# A minibinder against peptide-methionine (S)-S-oxide reductase

The target is peptide-methionine (S)-S-oxide reductase from Photobacterium, an enzyme that repairs oxidized methionine.

Target sequence: MMKTQQLGFSGSCYWCMEAVFQSLEGVISAEQGWMNALNDTECYEAVLVEYDPLKITVDTLVGVHLHTHHCTSEHALRSRYPSVVYAFTEPQRLRAMEALNLHQADFGDPLLTRVQGAGTFISCEDEKQNYFFSHPNRPFCEGQIMPKLQILLARYSTHVSAGKRRLIEQFQEQSTTMKKGGSDDPPK

Starting binder, 66 residues: SEIEEIKEAVKEAKEGLKKDGSKEGIEEALKIFDKAIDLFEEEGDFDSLEEVKDWFFILLEALDSQ

Here is the predicted structure of the unmutated complex.
């Protein structure tokens, strides 16, 4: 029917990136794992994104990534989570570089994000996949992932799939209900 | 064991942050959490991995706000 394409992303924990990309209309799958750049041996936490280019563009995927991780912060531990877009083809590489140039205006500091050729992707075990959407009530999901999904709902609302929007809103309501249940003070 | 040692080091680092929340204290704790992430990933200690990753990103956020 249609041809799909792949891009890889690093920049934060693969649980976070998995949930972010899984939420987007046009993303067929987002798989957590470990990836290196072409001609490099060091692998880092990454997500491999399979997408329909008729439904979502490289520019949008890159923009989502940039706005859902700390892409301008340089610190001693940046080396654990390098900010990278992994391109599988030369046209993708050029489009990703254009996206970085375009989105730079959204940030007050220079982007640290680089576009590199994709090397090898090593998928995490099947049991680790679908981390957020299978277990959304855990502290990491509430503390680290849900805030990123709120950025999607606010900034990329037209790109969030209807199904995932419904799930995110449902999980948010369940979390709020559990936290508010213990604060019923009577009125004076 | 190495797992038991790192779990103790993580516990001590968390307690240390209550006393010293300076940039240097945060960086020291991050080095310990960095090692812990690798070990918990290798061992498949998923619950410990989730907790230490949460602390790791909280501290990174604190450094980024400097």
């Amino acid at each position: 029917m249609m041809k799909t394409q792949q891009l890889g992303f690093s920049g934060s924990c693969y649980w976070c990136m998995e949930a972010v990309f899984q939420s987007l209309e046009g993303v067929i799958s987002a798989e957590q794992g470990w990836m290196n750049a072409l001609n490099d041996t060091e692998c880092y936490e990454a997500v491999l994104v399979e997408y329909d280019p008729l439904k979502i563009t490289v520019d949008t995927l890159v923009g989502v990534h940039l706005h859902t991780h700390h892409c301008t912060s340089e610190h001693a531990l940046r080396s654990r989570y390098p900010s990278v877009v992994y391109a599988f083809t030369e046209p993708q590489r050029l489009r990703a570089m254009e996206a970085l140039n375009l989105h730079q205006a959204d940030f007050g500091d220079p982007l640290l994000t680089r576009v590199q050729g994709a090397g090898t992707f090593i998928s995490c075990e099947d049991e680790k996949q679908n981390y957020f959407f299978s277990h959304p009530n855990r502290p990491f999901c509430e503390g680290q992932i849900m805030p990123k999904l709120q950025i999607l709902l606010a900034r990329y609302s037209t790109h969030v799939s209807a199904g995932k929007r419904r799930l995110i809103e449902q999980f948010q309501e369940q979390s709020t209900t559990m936290k508010k249940g213990g604060s019923d003070d009577p009125p004076k | 064991s190495e797992i038991e040692e790192i779990k103790e080091a993580v516990k001590e680092a968390k307690e240390g942050l209550k006393k010293d929340g300076s940039k240097e204290g945060i960086e020291e704790a991050l080095k310990i959490f960095d090692k812990a992430i690798d070990l918990f990933e290798e061992e498949g200690d998923f619950d410990s991995l989730e907790e230490v990753k949460d602390w790791f990103f909280i501290l990174l956020e604190a450094l980024d706000s400097q």

The site mixes aromatic side chains (target Trp15, Tyr81, Phe140) with charged and polar ones (Glu45, His70, His75, Arg80, Gln144). The starting binder meets it with helices 2 and 3.

All structures are computed, as is every judgment of whether binding rises, falls or holds; nothing is measured. Each mutant carries swaps made in the incumbent, the best binder so far.

## Mutant 1

Swapping Glu41 to Gly, Phe46 to Tyr and Leu49 to Lys gives a large loss in predicted affinity. Originally, Glu41 contacts target Tyr14, Trp34 and Lys128, while Phe46 and Leu49 rest on target Trp15. The mutant cannot be placed reliably, though glycine may destabilize helix 2 and lysine may suit this patch poorly.

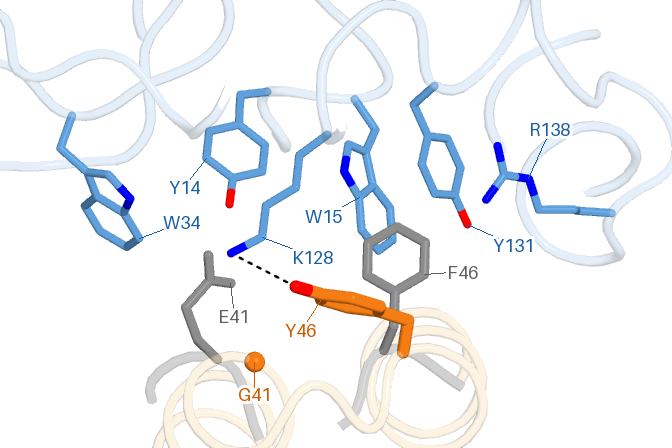
Phe46 to Tyr and Glu41 to Gly near target Tyr14, Trp15 and Lys128, with old side chains gray, new ones orange and target residues blue. The close-ups each come from a single predicted structure, whose polar contacts are dashed; a bond that most other predictions lack is treated as absent in the text.

## Mutant 2

With Lys53 to Trp, the complex is likely far looser than the incumbent's. Lysine lies against target Cys13, Trp15 and Phe140 and forms a salt bridge with target Glu45. No dependable pose emerges for tryptophan, which cannot supply that charge and is probably too bulky.

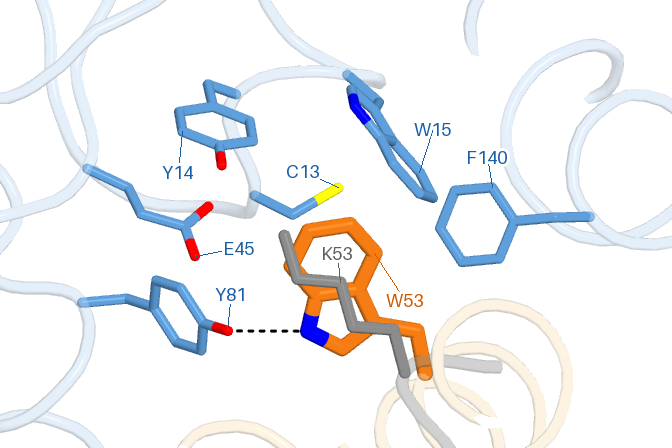
Lys53 to Trp among target Cys13, Trp15, Glu45 and Phe140.

## Mutant 3

The mutant with Glu50 to Tyr, Phe57 to Met and Asp64 to Thr should bind far less avidly. Its placement is uncertain. One suspect is the loss of Glu50, which hydrogen-bonds to target Tyr131 and pairs with Arg138, but the swaps cannot be separated.

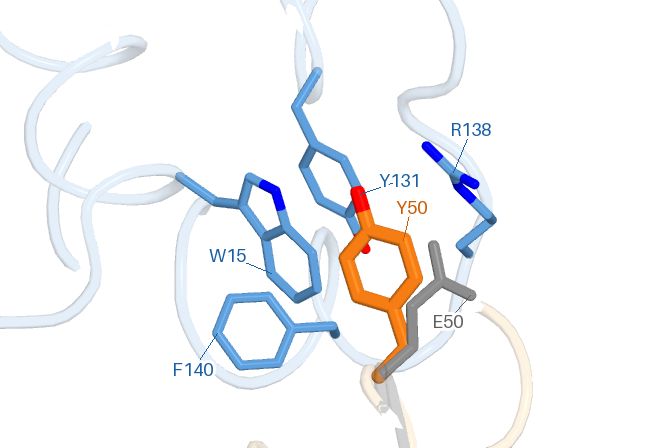
Glu50 to Tyr, overlaid on the earlier pose, near target Trp15, Tyr131 and Arg138.

## Mutant 4

Modeled here are Ile58 to Ser and Asp64 to Glu, which appear to enhance binding. Isoleucine only grazes target Gln144, whereas serine hydrogen-bonds to it and touches Pro186. Aspartate contacts only target Ser73; the longer glutamate also reaches His70 and hydrogen-bonds to His75. Either swap could be responsible, and both carry forward.

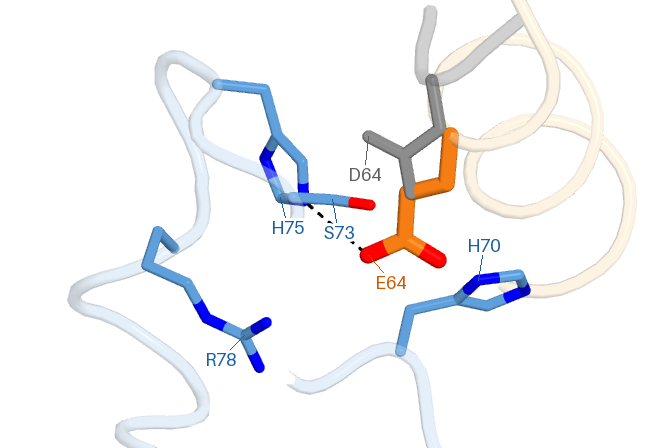
Asp64 to Glu beside target His70, Ser73 and His75.

## Mutant 5

Once Phe57 to Trp is made, the predicted interaction is essentially preserved. The larger ring keeps target Cys13, Tyr81, Phe140 and Gln144 and adds Ser12, without evident benefit. Phenylalanine stays.

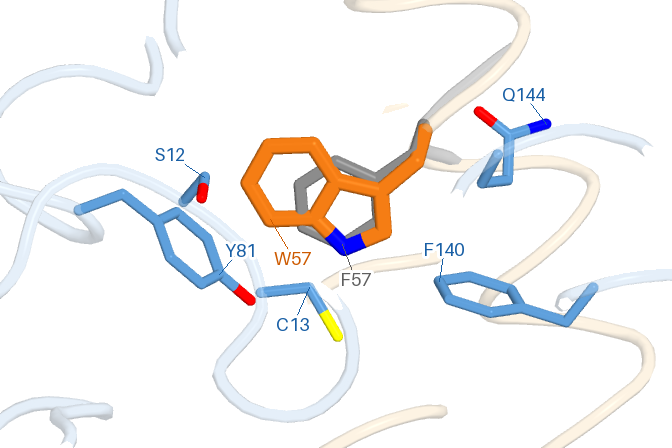
Phe57 to Trp among target Ser12, Cys13, Tyr81 and Phe140.

## Mutant 6

Predicted affinity after Asp54 to Tyr stands above the incumbent's. Aspartate's hydrogen bonds to target Gln144 disappear, but the ring packs against that residue, keeps Phe140 and Pro186, and adds Pro139. This largely nonpolar surface probably suits a ring better than a carboxylate. The swap is kept.

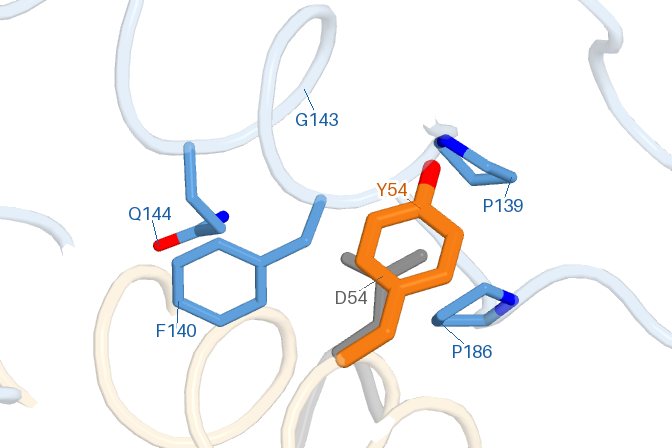
Asp54 to Tyr beside target Pro139, Phe140, Gln144 and Pro186.

## Mutant 7

Together, Ile6 to Ala, Phe57 to Asn and Ala62 to Leu yield a predicted affinity gain. Asn57 gives up target Cys13 but hydrogen-bonds to Tyr81. Leu62 reaches target Pro187 and Lys188, where alanine has no lasting contact, and position 6 remains off the interface. Credit cannot be divided, and all three swaps join the incumbent.

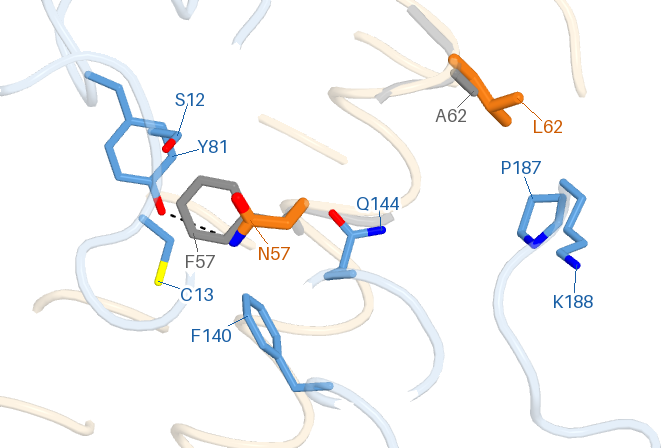
Phe57 to Asn and Ala62 to Leu with target Tyr81, Phe140, Pro187 and Lys188.

## Mutant 8

A binder bearing Trp55 to Met, Phe56 to Trp and Leu60 to Asn likely forms a looser complex. Methionine loses Trp55's packing along the target's tail, Asp184 through Pro187. Asn60 trades target His75 and Tyr81 for Leu77, while position 56 keeps its partners. Reduced packing is a plausible cause.

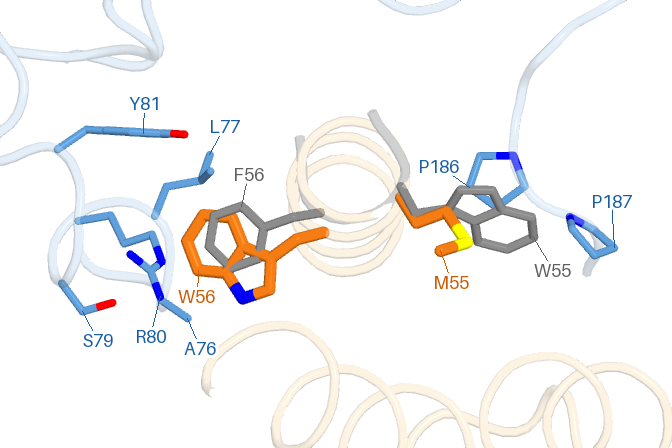
Phe56 to Trp and Trp55 to Met with target Leu77, Tyr81, Pro186 and Pro187.

## Mutant 9

With Phe46 to Val, Glu50 to Trp and Glu64 to Arg, the mutant should bind less avidly. Valine loses target Trp15 and Tyr131. The glutamates' salt bridges to target Arg138 and Arg78 vanish, along with their hydrogen bonds, suggesting that acids suit these basic neighbors better.

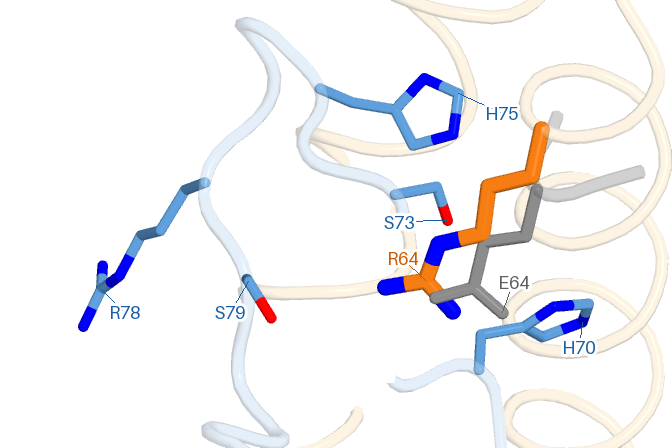
Glu64 to Arg near target His70, His75 and Arg78.

## Mutant 10

In the model, Asp38 to Asn appears to leave binding unaffected. A hydrogen bond replaces the salt bridge to target Arg80, so this charge seems dispensable. The incumbent stands.

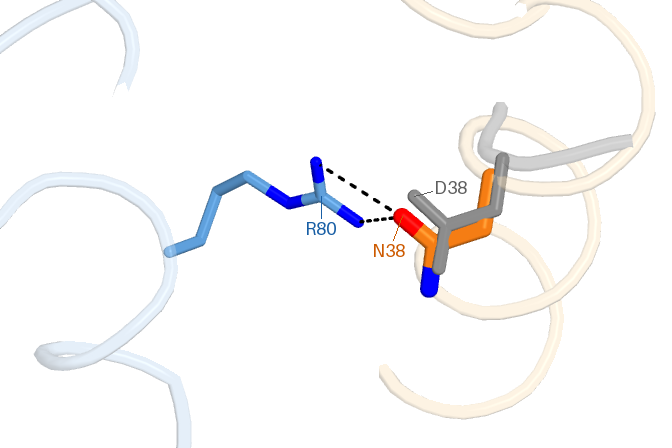
Asp38 to Asn beside target Arg80.

## Mutant 11

After Tyr54 to Phe, the computed interaction holds steady. Both rings cover the same target residues, including Pro139, Phe140 and Pro186, implying that the ring matters more than the hydroxyl. Tyrosine stays.

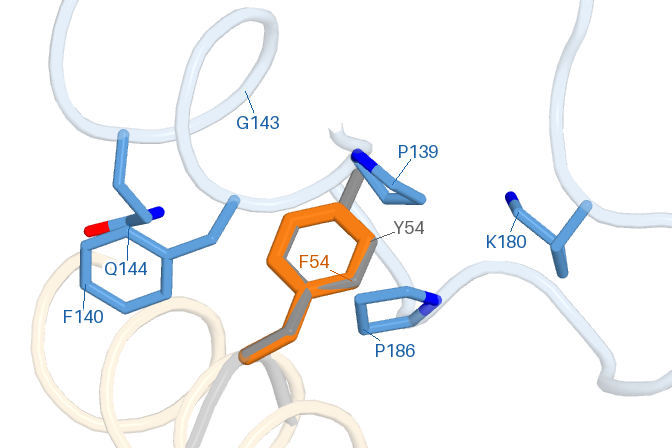
Tyr54 to Phe against target Pro139, Phe140 and Pro186.

## Mutant 12

Expected affinity after Asp34 to Ser and Leu62 to Ile is about level with the incumbent's. Serine hydrogen-bonds to target Arg80 in place of a salt bridge, and isoleucine retains target Pro187 and Lys188. Both seem adequate substitutes, but neither is adopted.

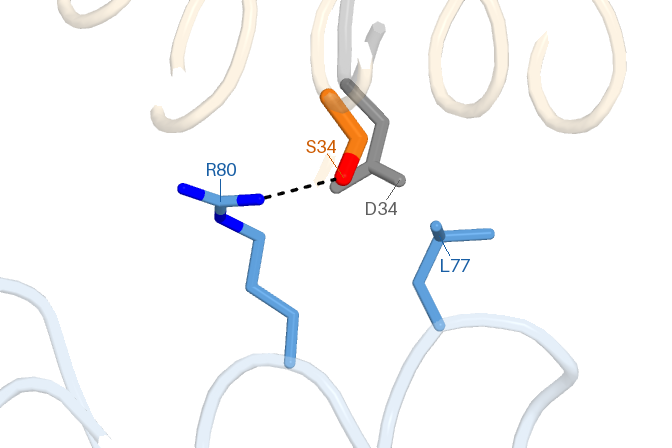
Asp34 to Ser beside target Leu77 and Arg80.

## Mutant 13

Swapping Glu61 to Gln gives near parity in predicted affinity. Its hydrogen bond moves from target His70 to Gln144, apparently an even trade. Glutamate remains.

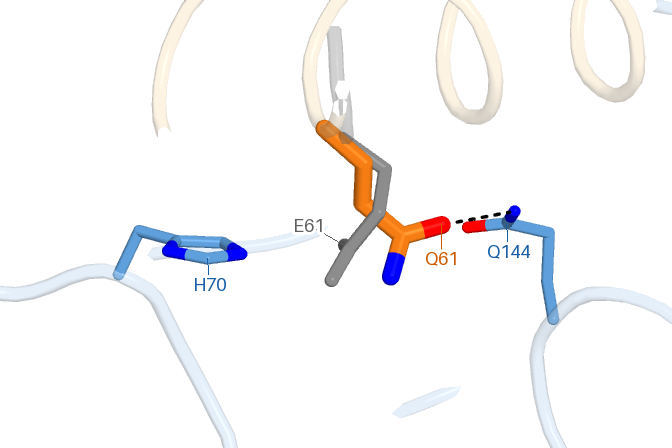
Glu61 to Gln with target His70 and Gln144.

## Mutant 14

The complex carrying Ile37 to Phe, Tyr54 to Gln and Phe56 to Pro is likely much looser. Phe37 adds target Leu77, but position 54 loses its ring, and position 56 loses target Arg80 and Tyr81. Proline may also distort helix 3.

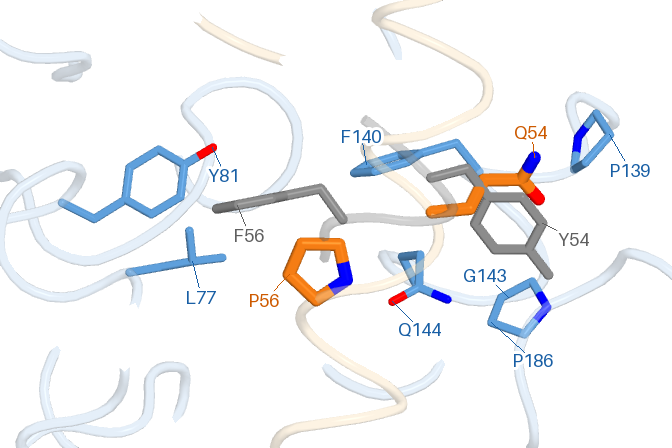
Tyr54 to Gln and Phe56 to Pro with target Leu77, Tyr81 and Phe140.

## Mutant 15

The Phe46 to Ile mutant should bind much as the incumbent does. Packing on target Trp15 and Tyr131 disappears, and Lys128 is only brushed. Binder Leu49 now meets target Trp15, perhaps compensating. The swap is not kept.

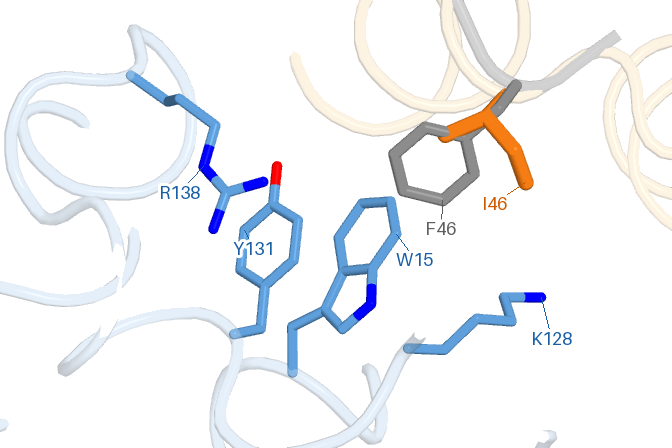
Phe46 to Ile near target Trp15, Lys128 and Tyr131.

## Mutant 16

Modeling Gly16 to Val suggests no real effect on binding. Neither residue makes lasting target contact from this helix 1 position. Glycine stays.

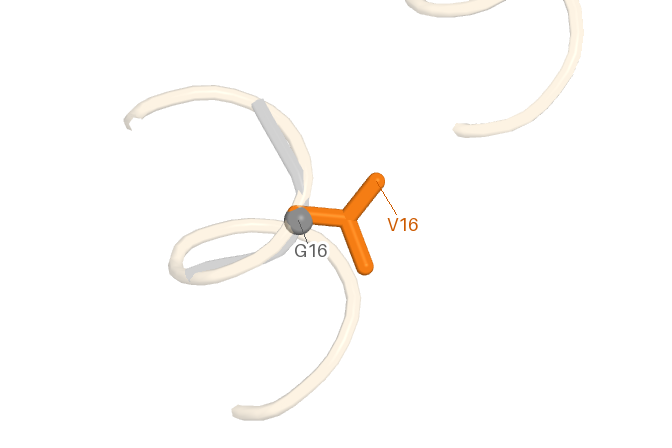
Gly16 to Val, with no target residue near enough to draw.

## Mutant 17

Once Leu30 to Met, Leu62 to Tyr and Glu64 to Asp are made, predicted binding is roughly preserved. Methionine keeps target Leu77, while tyrosine loses Pro187 and scarcely meets Lys188. Aspartate retains the hydrogen bond to target His75 and the salt bridge to Arg78, so glutamate's length seems inessential here. The incumbent is unchanged.

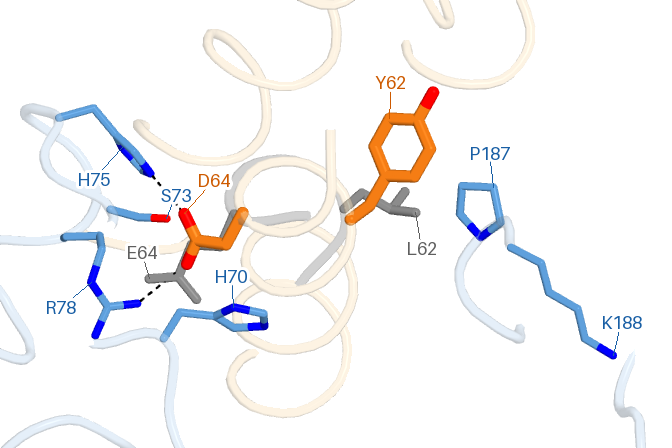
Glu64 to Asp and Leu62 to Tyr with target His75, Arg78 and Lys188.

## Mutant 18

Computed affinity after Glu51 to Gly, Leu62 to Pro and Leu63 to His falls far below the incumbent's. Although Glu51's possible repulsion with target Asp184 is removed, the pose shifts: position 62 leaves the target's tail for His70, and position 63 leaves target His75 for Pro147. Glycine and proline may both unsettle helix 3.

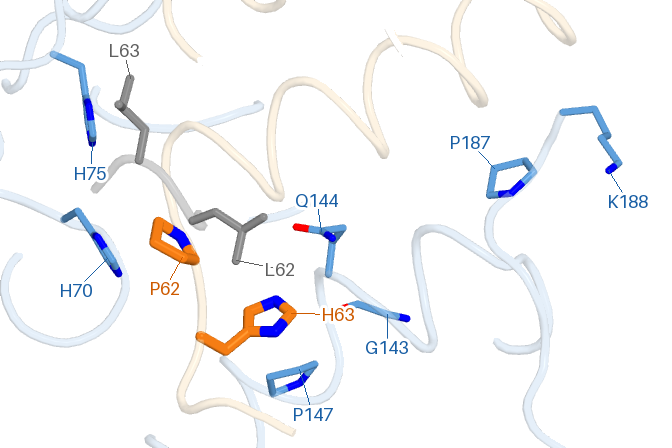
Leu62 to Pro and Leu63 to His with target His70, His75, Pro147 and Pro187.

## The resulting design

Mutant 7 is best overall, with predicted binding far better than the starting design's. It carries Ile6 to Ala, Asp54 to Tyr, Phe57 to Asn, Ile58 to Ser, Ala62 to Leu and Asp64 to Glu.

Final sequence: SEIEEAKEAVKEAKEGLKKDGSKEGIEEALKIFDKAIDLFEEEGDFDSLEEVKYWFNSLLELLESQ

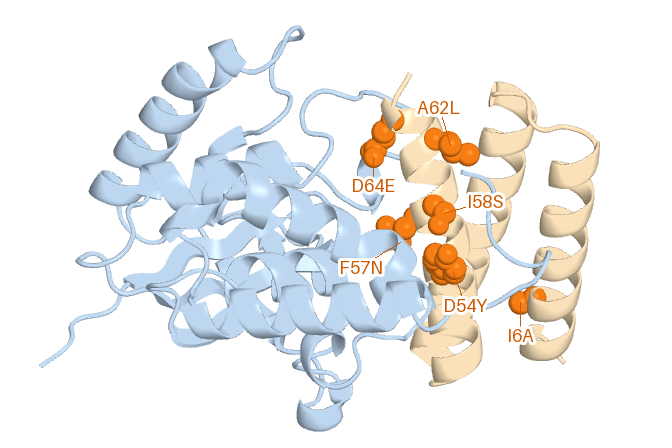
The whole final complex, target pale blue and binder pale orange, with side chains that differ from the start as orange spheres.

## What this target wants

The predictions favor an intact helix 3 carrying most of the interface. Single swaps give the clearest guidance: lysine at binder position 53, paired with target Glu45, and tyrosine or phenylalanine at 54, against target Pro139 and Phe140.

Combined swaps more tentatively favor acids at binder positions 50 and 64, small polar residues at 57 and 58, aromatics at 55 and 56, and leucine at 60. Position 62 accepts several bulky side chains, and 46 and 61 tolerate the single swaps tried. On helix 2, neutral hydrogen-bonding residues at 34 or 38 appear sufficient for target Arg80.

The predictions disfavor tryptophan at 53 and, with less certainty about individual causes, removing the acids at 50 and 64 or putting proline or glycine into helices 2 and 3.